# Editing a helical minibinder against a metal-sensitive repressor

A methionine near the end of the target's last helix stood out in the binding site, since all three helices of the starting design reached it. From there, a hydrophobic strip ran between charged borders. The target was a metal-sensitive transcriptional repressor from Bacillota, and its partner a 68-residue minibinder.

Target sequence: MEEKYTKDTLPEKSSVCCGTEKQCGHKTKERSDKEYKDLVHRLNRIEGQVRGLKRMLESDAYCTDILVQVSAVNAALNSFNKVLLANHIRTCVAEDIRAGKDETIDELVATLQKLMK

Starting binder: SSEEEIEKLLEKIYELFKESDNWIDIFHILKEIIKIIKAAGSEKAFERLRRQLKKLIREEEERRRRRQ

Co-folded model of the target and the binder:
Amino acid sequence: MEEKYTKDTLPEKSSVCCGTEKQCGHKTKERSDKEYKDLVHRLNRIEGQVRGLKRMLESDAYCTDILVQVSAVNAALNSFNKVLLANHIRTCVAEDIRAGKDETIDELVATLQKLMK
Amino acid sequence: SSEEEIEKLLEKIYELFKESDNWIDIFHILKEIIKIIKAAGSEKAFERLRRQLKKLIREEEERRRRRQ
């Protein structure tokens, strides 16, 4: 039996269903390769920026130089959040709204409220 | 209209959160959601968004009152 790629054996656990795994207490999302690679690239750059902050501290960099770099890291994190949310809205939220699952709006607004604090 | 009411709520949210570091990004997200709801033609989704934005405004106003 070599049918491991058939429609009968494909995993049901796909983020195509965006939030359908509520009964497990954890939602997952499948991302396109392009989206995944962009998000990872952004996180890799942010990781490098944070490692750079550590090196500045180790080399006794002046406080204001460190704070400027911290500001850059914050901007990069905000940009990552924007992309992540935009992709979520265009996929999971749009799908839920089209399916009449309007309660997804509640979760989204609560998330935005937390981000604005 | 539902869209018109939401625009008024967005103005109030702007006045409450305009000094947040990420307000511009959040505002774009809210605008994008409105476009998606329009495209879907869902009055139920518009009404739900309106209720959630009102709740957000009320909760922020209450939080500020408690911090005085």
């Amino acid at each position: 039996m070599e049918e491991k790629y058939t429609k009968d054996t494909l995993p049901e656990k796909s983020s195509v269903c965006c939030g359908t795994e509520k009964q497990c207490g954890h939602k997952t999302k499948e991302r396109s390769d392009k989206e995944y690679k962009d998000l990872v690239h952004r996180l890799n750059r942010i990781e490098g920026q944070v490692r750079g902050l550590k090196r500045m501290l180790e080399s006794d960099a002046y406080c204001t130089d460190i704070l400027v770099q911290v500001s850059a890291v914050n901007a990069a994190l905000n940009s990552f959040n924007k992309v992540l949310l935009a992709n979520h809205i265009r996929t999971c939220v749009a799908e839920d709204i089209r399916a009449g699952k309007d309660e997804t709006i509640d979760e989204l607004v609560a998330t935005l409220q937390k981000l604005m604090k | 209209s539902s869209e018109e009411e939401i625009e008024k709520l967005l103005e109030k949210i702007y006045e409450l959160f305009k000094e947040s570091d990420n307000w511009i990004d959040i505002f774009h997200i809210l605008k994008e959601i409105i476009k998606i709801i329009k495209a879907a033609g869902s009055e139920k989704a518009f009404e739900r968004l309106r209720r959630q934005l009102k709740k957000l405004i009320r909760e922020e106003e209450e939080r500020r009152r408690r911090r005085q």

All structures and changes in binding described here were computed rather than measured. Binder helix 2 lay along the strip, meeting target L85, I89, L108 and L112, while helix 3 faced target D102, D106 and Q113. Each step edited the best binder so far, called the current lead, and only improvements were carried forward.

## Step 1. D25N+E32L

When D25N+E32L was introduced, predicted binding improved, and this variant became the current lead. Binder E32 had formed a salt bridge with target R90; leucine instead lay against A86, I89 and R90. Binder N25 stayed against target K82, to which binder H28 gained a hydrogen bond. Covering nonpolar surface may have outweighed the lost ion pair, although neither edit was tested alone.

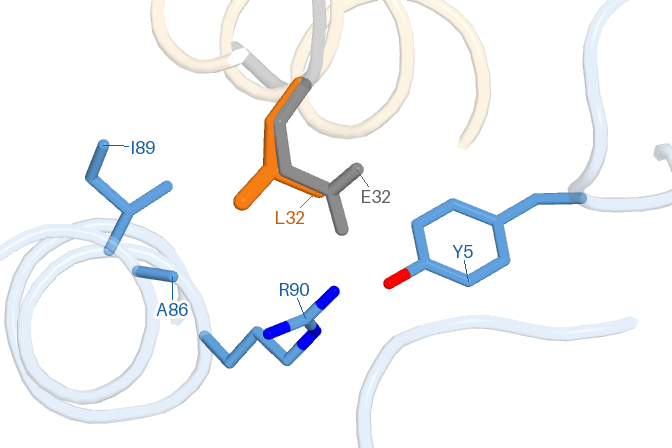
E32L near target Y5, A86, I89 and R90 (blue), with the old side chain (gray) overlaid on the pose of the new one (orange). Only one of the repeated predictions is pictured each time, with dashes for its possible hydrogen bonds; the text counts only contacts that most of the models share.

## Step 2. N22G+N25D+K38I+K44R

With N22G+N25D+K38I+K44R in place, the binder was expected to bind worse. Binder N22 had touched target N78 and hydrogen-bonded to the L115 backbone, whereas glycine, lacking a side chain, only grazed N78. A new salt bridge from binder D25 to target K82 apparently did not compensate. Binder R44 kept the bridge to target D102, and position 38 made no lasting contact.

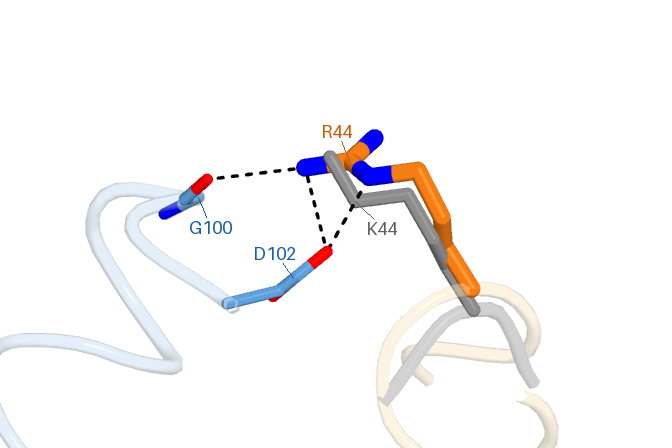
K44R beside target G100 and D102.

## Step 3. N25Y+L56A

Computed against the current lead, N25Y+L56A was negative for binding. The tyrosine reached target L115 as well as K82, but the short alanine lost target V109, retaining only Q113. Hydrogen bonds to target K82 and G100 also disappeared elsewhere. Either edit could have been responsible.

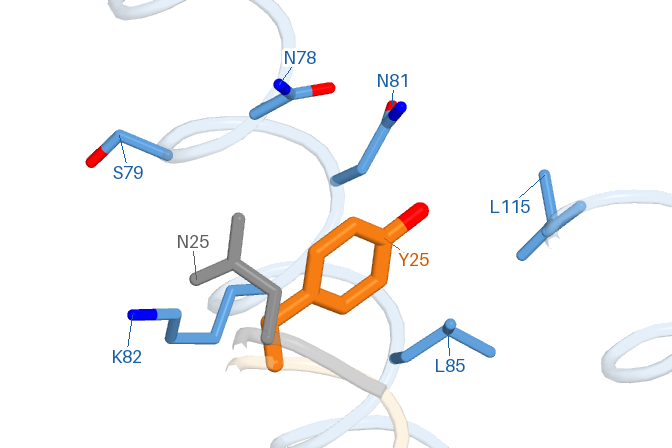
N25Y among target N78, K82, L85 and L115.

## Step 4. N22G+K44R

N22G+K44R made the design bind worse in the prediction. Glycine again gave up the hydrogen bond to the target L115 backbone, while arginine preserved lysine's polar links to target G100 and D102. This suggested that losing binder N22 was the main cost.

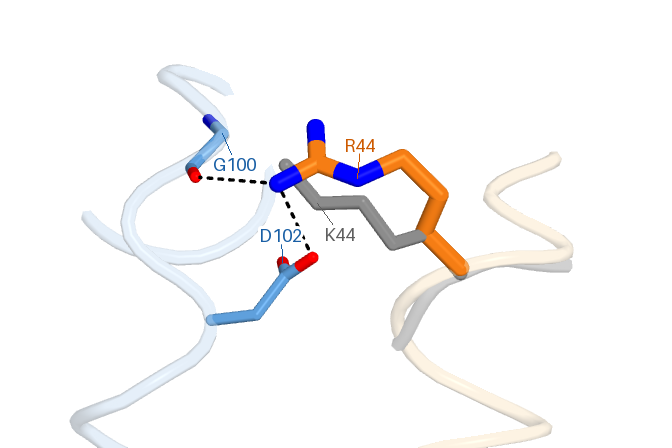
K44R with target G100 and D102.

## Step 5. H28E+K38E

By the model's reckoning, H28E+K38E was about as good a binder as the current lead, which stayed in place. Binder position 28 exchanged a hydrogen bond to target K82 for a salt bridge, plausibly an even trade. Position 38 remained outside the interface despite its reversed charge.

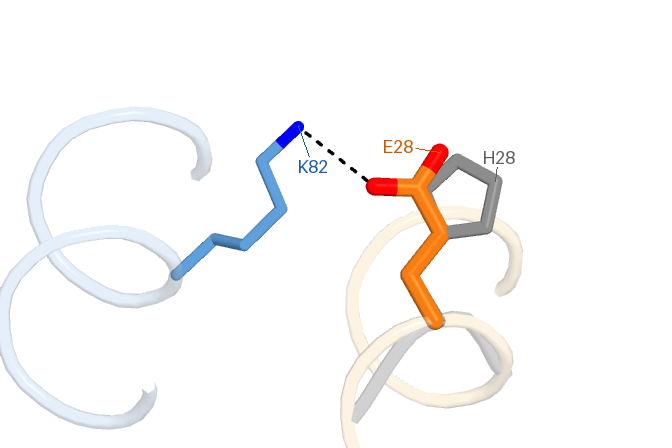
H28E beside target K82.

## Step 6. N22G+N25D+I36L+Q52E

Following N22G+N25D+I36L+Q52E, the modelled complex was far less stable. Binder Q52 had hydrogen-bonded to target D106, and glutamate put a negative charge beside that acid. Repulsion probably compounded the loss of binder N22's contacts, even though D25 paired with target K82 and L36 reached target I89.

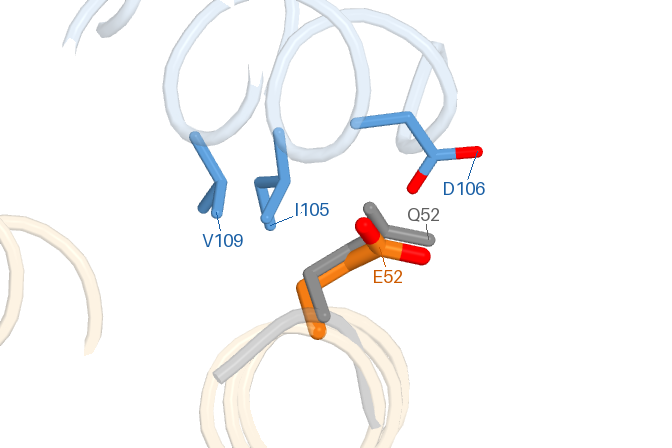
Q52E near target I105, D106 and V109.

## Step 7. S20R+N22S+H28E+L30I

Introducing S20R+N22S+H28E+L30I weakened predicted binding. Binder S20 and N22 had hydrogen-bonded to the backbone of target M116 and L115, respectively, and neither replacement did so. Binder E28 and I30 lost steady contact altogether. New packing by binder W23 and I24 suggested a local shift that failed to repay these losses.

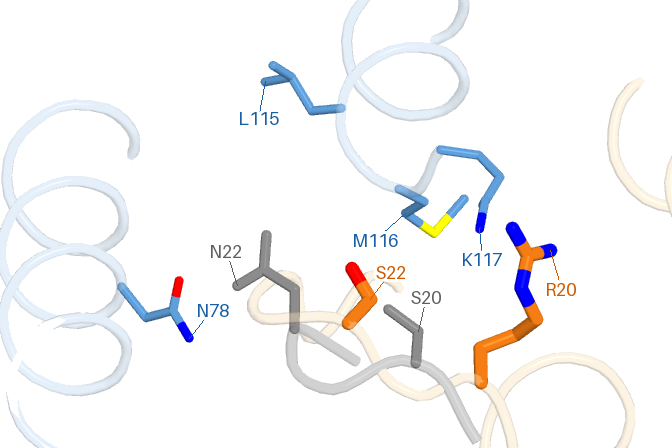
N22S+S20R around target N78, L115, M116 and K117.

## Step 8. H28E+I36K+K44Y+E59Q

Carrying H28E+I36K+K44Y+E59Q, the binder was predicted to bind far worse. Tyrosine surrendered binder K44's salt bridge to target D102 and its hydrogen bond to the G100 backbone. Binder K36 brought a positive charge against nonpolar target A94 and like-charged R90. Both edits were plausible causes, since binder E28 and Q59 still had their polar partners.

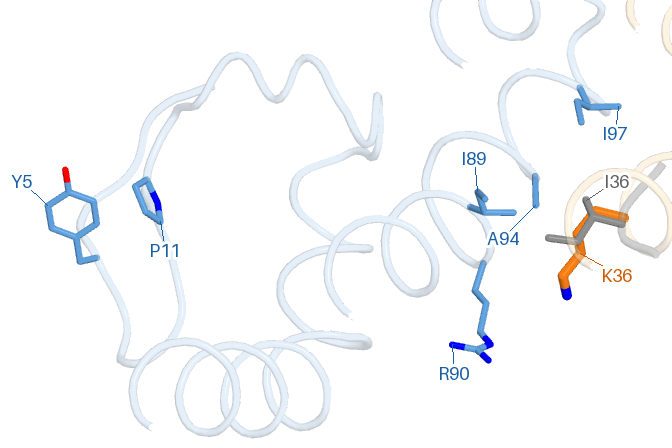
I36K among target I89, R90, A94 and I97.

## Step 9. E3P+N22F+L30V+E59K

The computed outcome of E3P+N22F+L30V+E59K was unfavorable for binding. Phenylalanine touched target K82, L115 and M116, but its ring could not reproduce asparagine's hydrogen bond. Binder V30 now scarcely reached target L112, and K59 lost the hydrogen bond to target Q113. Binder P3 lay outside the interface.

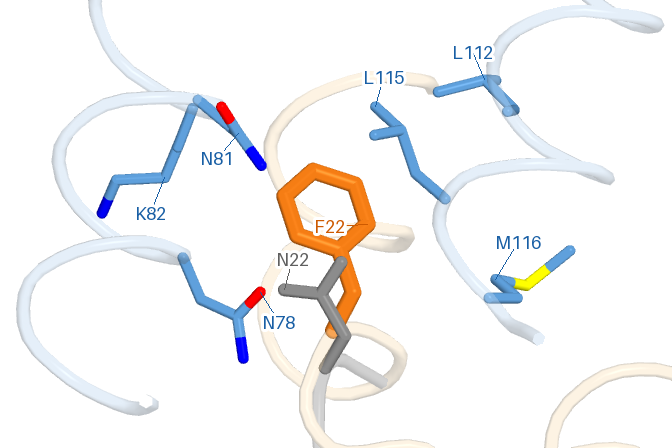
N22F near target N78, K82, L115 and M116.

## Step 10. K38E+K44R

K38E+K44R made no appreciable difference to predicted binding and was not retained. Binder R44 held the salt bridge to target D102, though without the G100 hydrogen bond, and E38 had no steady partner. Either positive side chain thus seemed adequate at 44, which further implicated N22G in step 4.

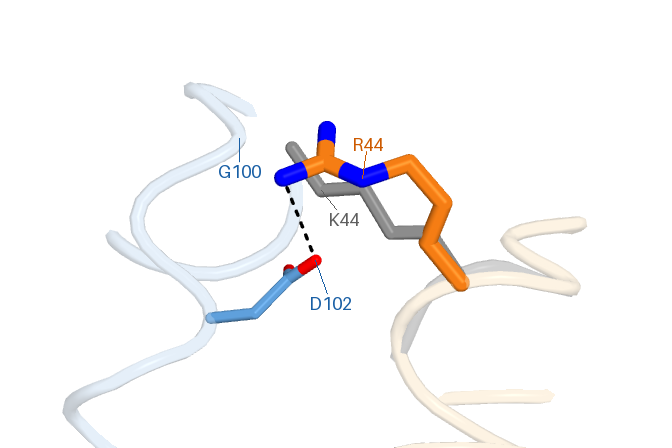
K44R next to target G100 and D102.

## Step 11. I36V+A39E

The model rated I36V+A39E a stronger binder, and it became the current lead. Binder V36 touched target I89 as well as A94, whereas isoleucine had touched only A94. Binder E39 made no steady contact, and H28 lost its hydrogen bond to target K82. The smaller valine may have fitted more easily, but the contacts did not clearly explain the gain.

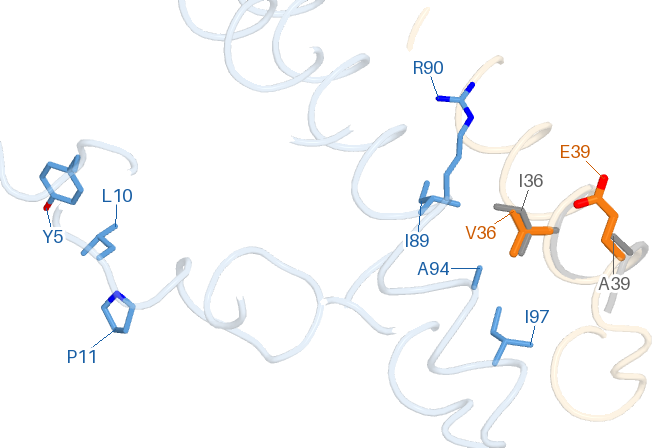
I36V+A39E with target I89, R90, A94 and I97.

## Step 12. F17I+S20R+D21N+R48W

After F17I+S20R+D21N+R48W, the predicted complex was far less stable. No reliable binding arrangement emerged, so new contacts could not be read. In the current lead, binder F17 had rested on target M116 and binder R48 had formed a salt bridge with target D106. Removing supports at both ends of the site may have been too much.

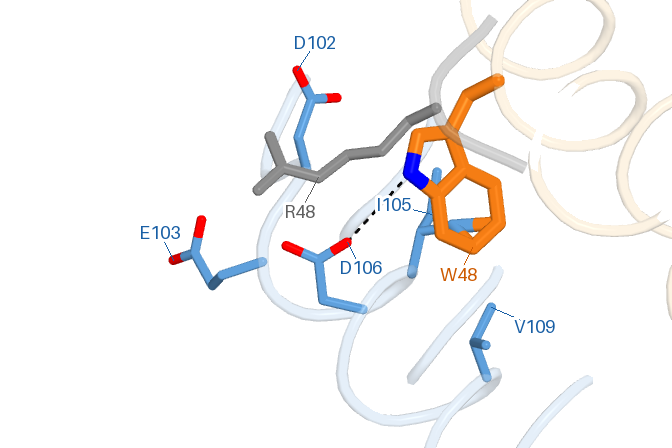
R48W with target D102, E103, I105, D106 and V109.

## Step 13. I29N+L30V

Once I29N+L30V was introduced, computed binding weakened. Binder I29 had spanned target K82, L85, A86, I89 and L112; asparagine lost K82 and A86 and left a polar amide among hydrophobic side chains, probably at a desolvation cost. The shorter binder V30 also drew back from target L112.

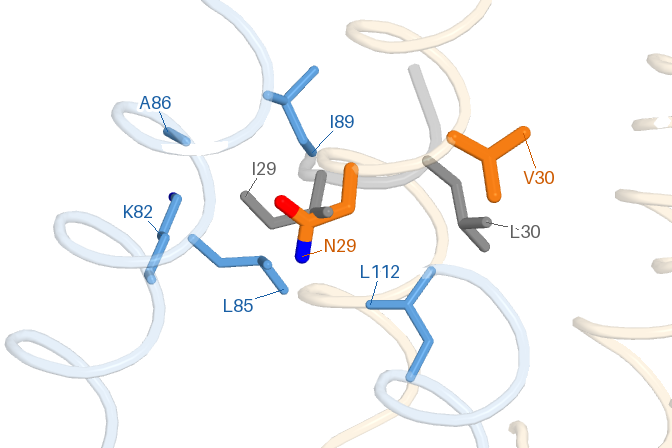
I29N+L30V facing target K82, L85, A86, I89 and L112.

## Step 14. I26L+A40E

With I26L+A40E, the binder was expected to hold the target less well. Binder L26 kept target M116 but lost L115, and binder N22's hydrogen bond to that residue's backbone vanished too. Binder E40 gained a salt bridge with target R98, while I37 lost target I97. Side-chain branching at 26 may have mattered, though the two edits were not separated.

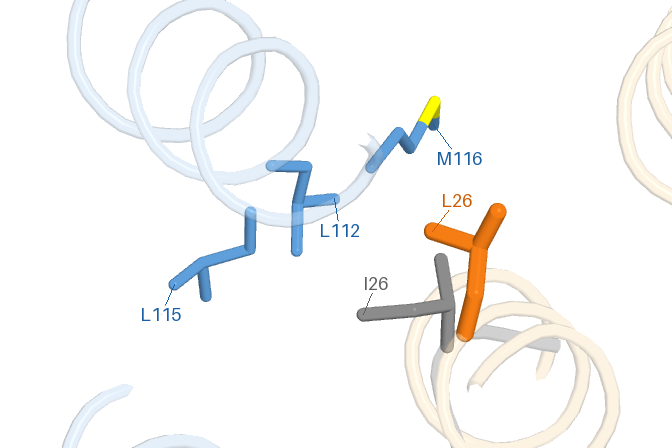
I26L beside target L112, L115 and M116.

## Step 15. I24E+I29L+L30F+K44R

Computed against the current lead, I24E+I29L+L30F+K44R was positive for binding, and all four edits were carried forward. Binder L29 kept isoleucine's partners, F30 set a larger side chain on target L112, and I26 regained that residue. Binder R44 added a hydrogen bond to the target G100 backbone, while E24 made no steady contact. Fuller coverage of target L112 was one possible explanation, but no single edit could be credited.

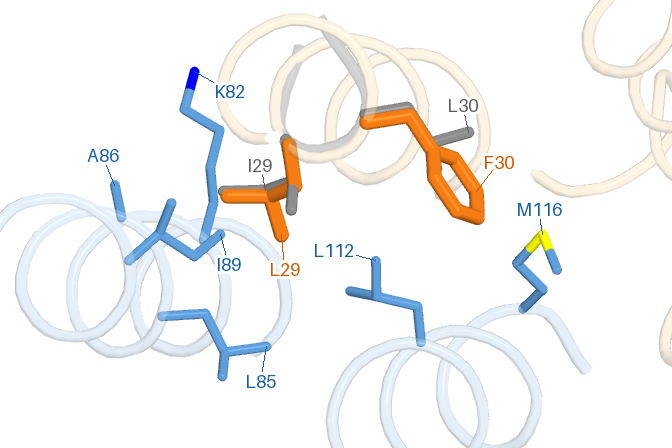
I29L+L30F near target L85, A86, I89, L112 and M116.

## Step 16. F30V+L56W

F30V+L56W left modelled binding about the same, so the current lead stood. Valine only brushed target L112, but tryptophan reached it from helix 3 while retaining target Q113 and M116. The large ring may have replaced the packing that phenylalanine had supplied.

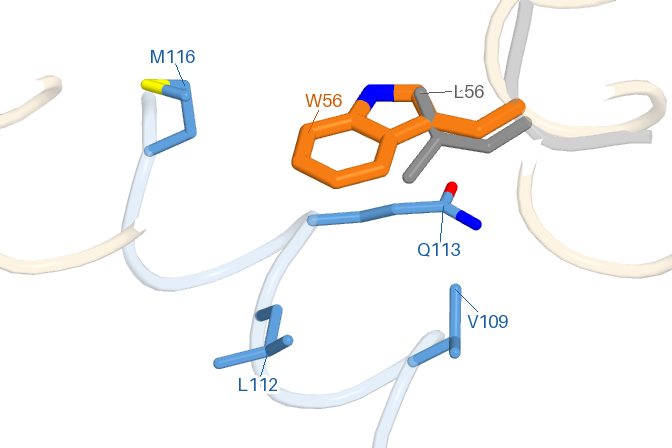
L56W among target V109, L112, Q113 and M116.

## Step 17. N25D+F30L+L32E+V36I

In the model's estimate, N25D+F30L+L32E+V36I was a weaker binder than the current lead. All four edits restored starting residues. Binder E32 recovered its salt bridge to target R90 but abandoned A86 and I89. The other three kept or added contacts, which pointed, as in step 1, to the value of leucine at 32 without isolating it.

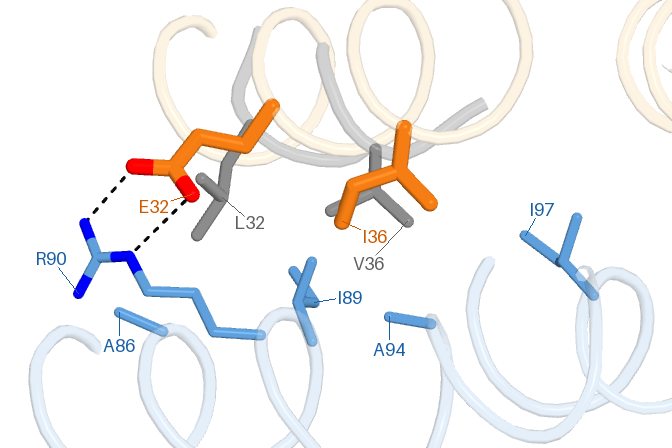
V36I+L32E beside target A86, I89, R90, A94 and I97.

## Step 18. N25D+H28E+I33L+K55R

Following N25D+H28E+I33L+K55R, the complex was predicted to be about equally stable, and the edits were not kept. Binder D25 and E28 both formed salt bridges with target K82, and R55 hydrogen-bonded to target Q113. Binder L33 retained target L108 but lost I89. The polar gains may have offset that loss, or all these changes may have mattered little.

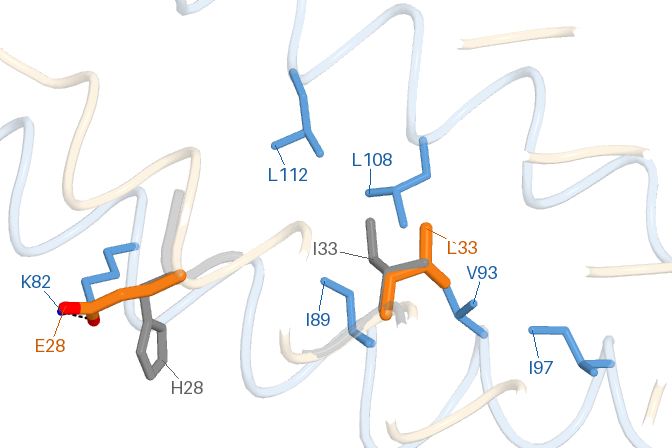
I33L+H28E near target K82, I89, L108 and L112.

## The final design and what the target favored

The best design came from step 15 and was predicted to bind far better than the start. It carried I24E+D25N+I29L+L30F+E32L+I36V+A39E+K44R.

Final binder: SSEEEIEKLLEKIYELFKESDNWENIFHLFKLIIKVIKEAGSERAFERLRRQLKKLIREEEERRRRRQ

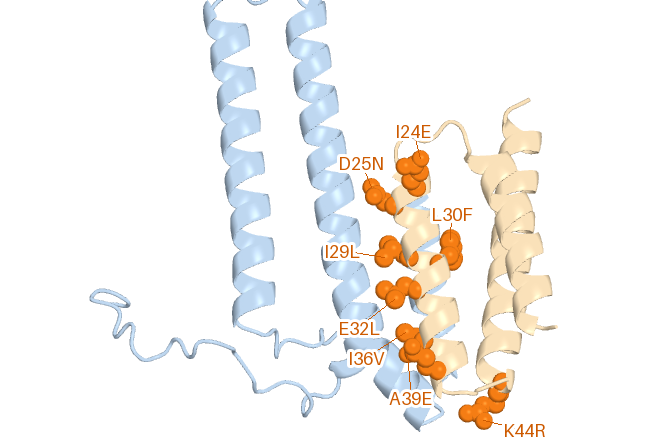
The final complex, with the target pale blue, the binder pale orange and side chains that differ from the start as orange spheres.

The predictions favored a continuous hydrophobic face on binder helix 2: I26 against target L115 and M116, L29 across L85 and I89, F30 on L112, L32 over A86 and I89, I33 on I89 and L108, and a compact V36 on A94. Around that face, they favored binder N22 bonding to the target L115 backbone, positive side chains at 44 and 48 opposite target D102 and D106, and neutral Q52 beside D106.

Designs fared worse in the predictions when they placed polar residues at binder 29, 32 or 36, replaced N22, put aromatics at 44 or 48, or set an acid at 52. Extra salt bridges to target K82 brought no evident gain. Because edits always came in groups, these preferences remained inferences about individual positions.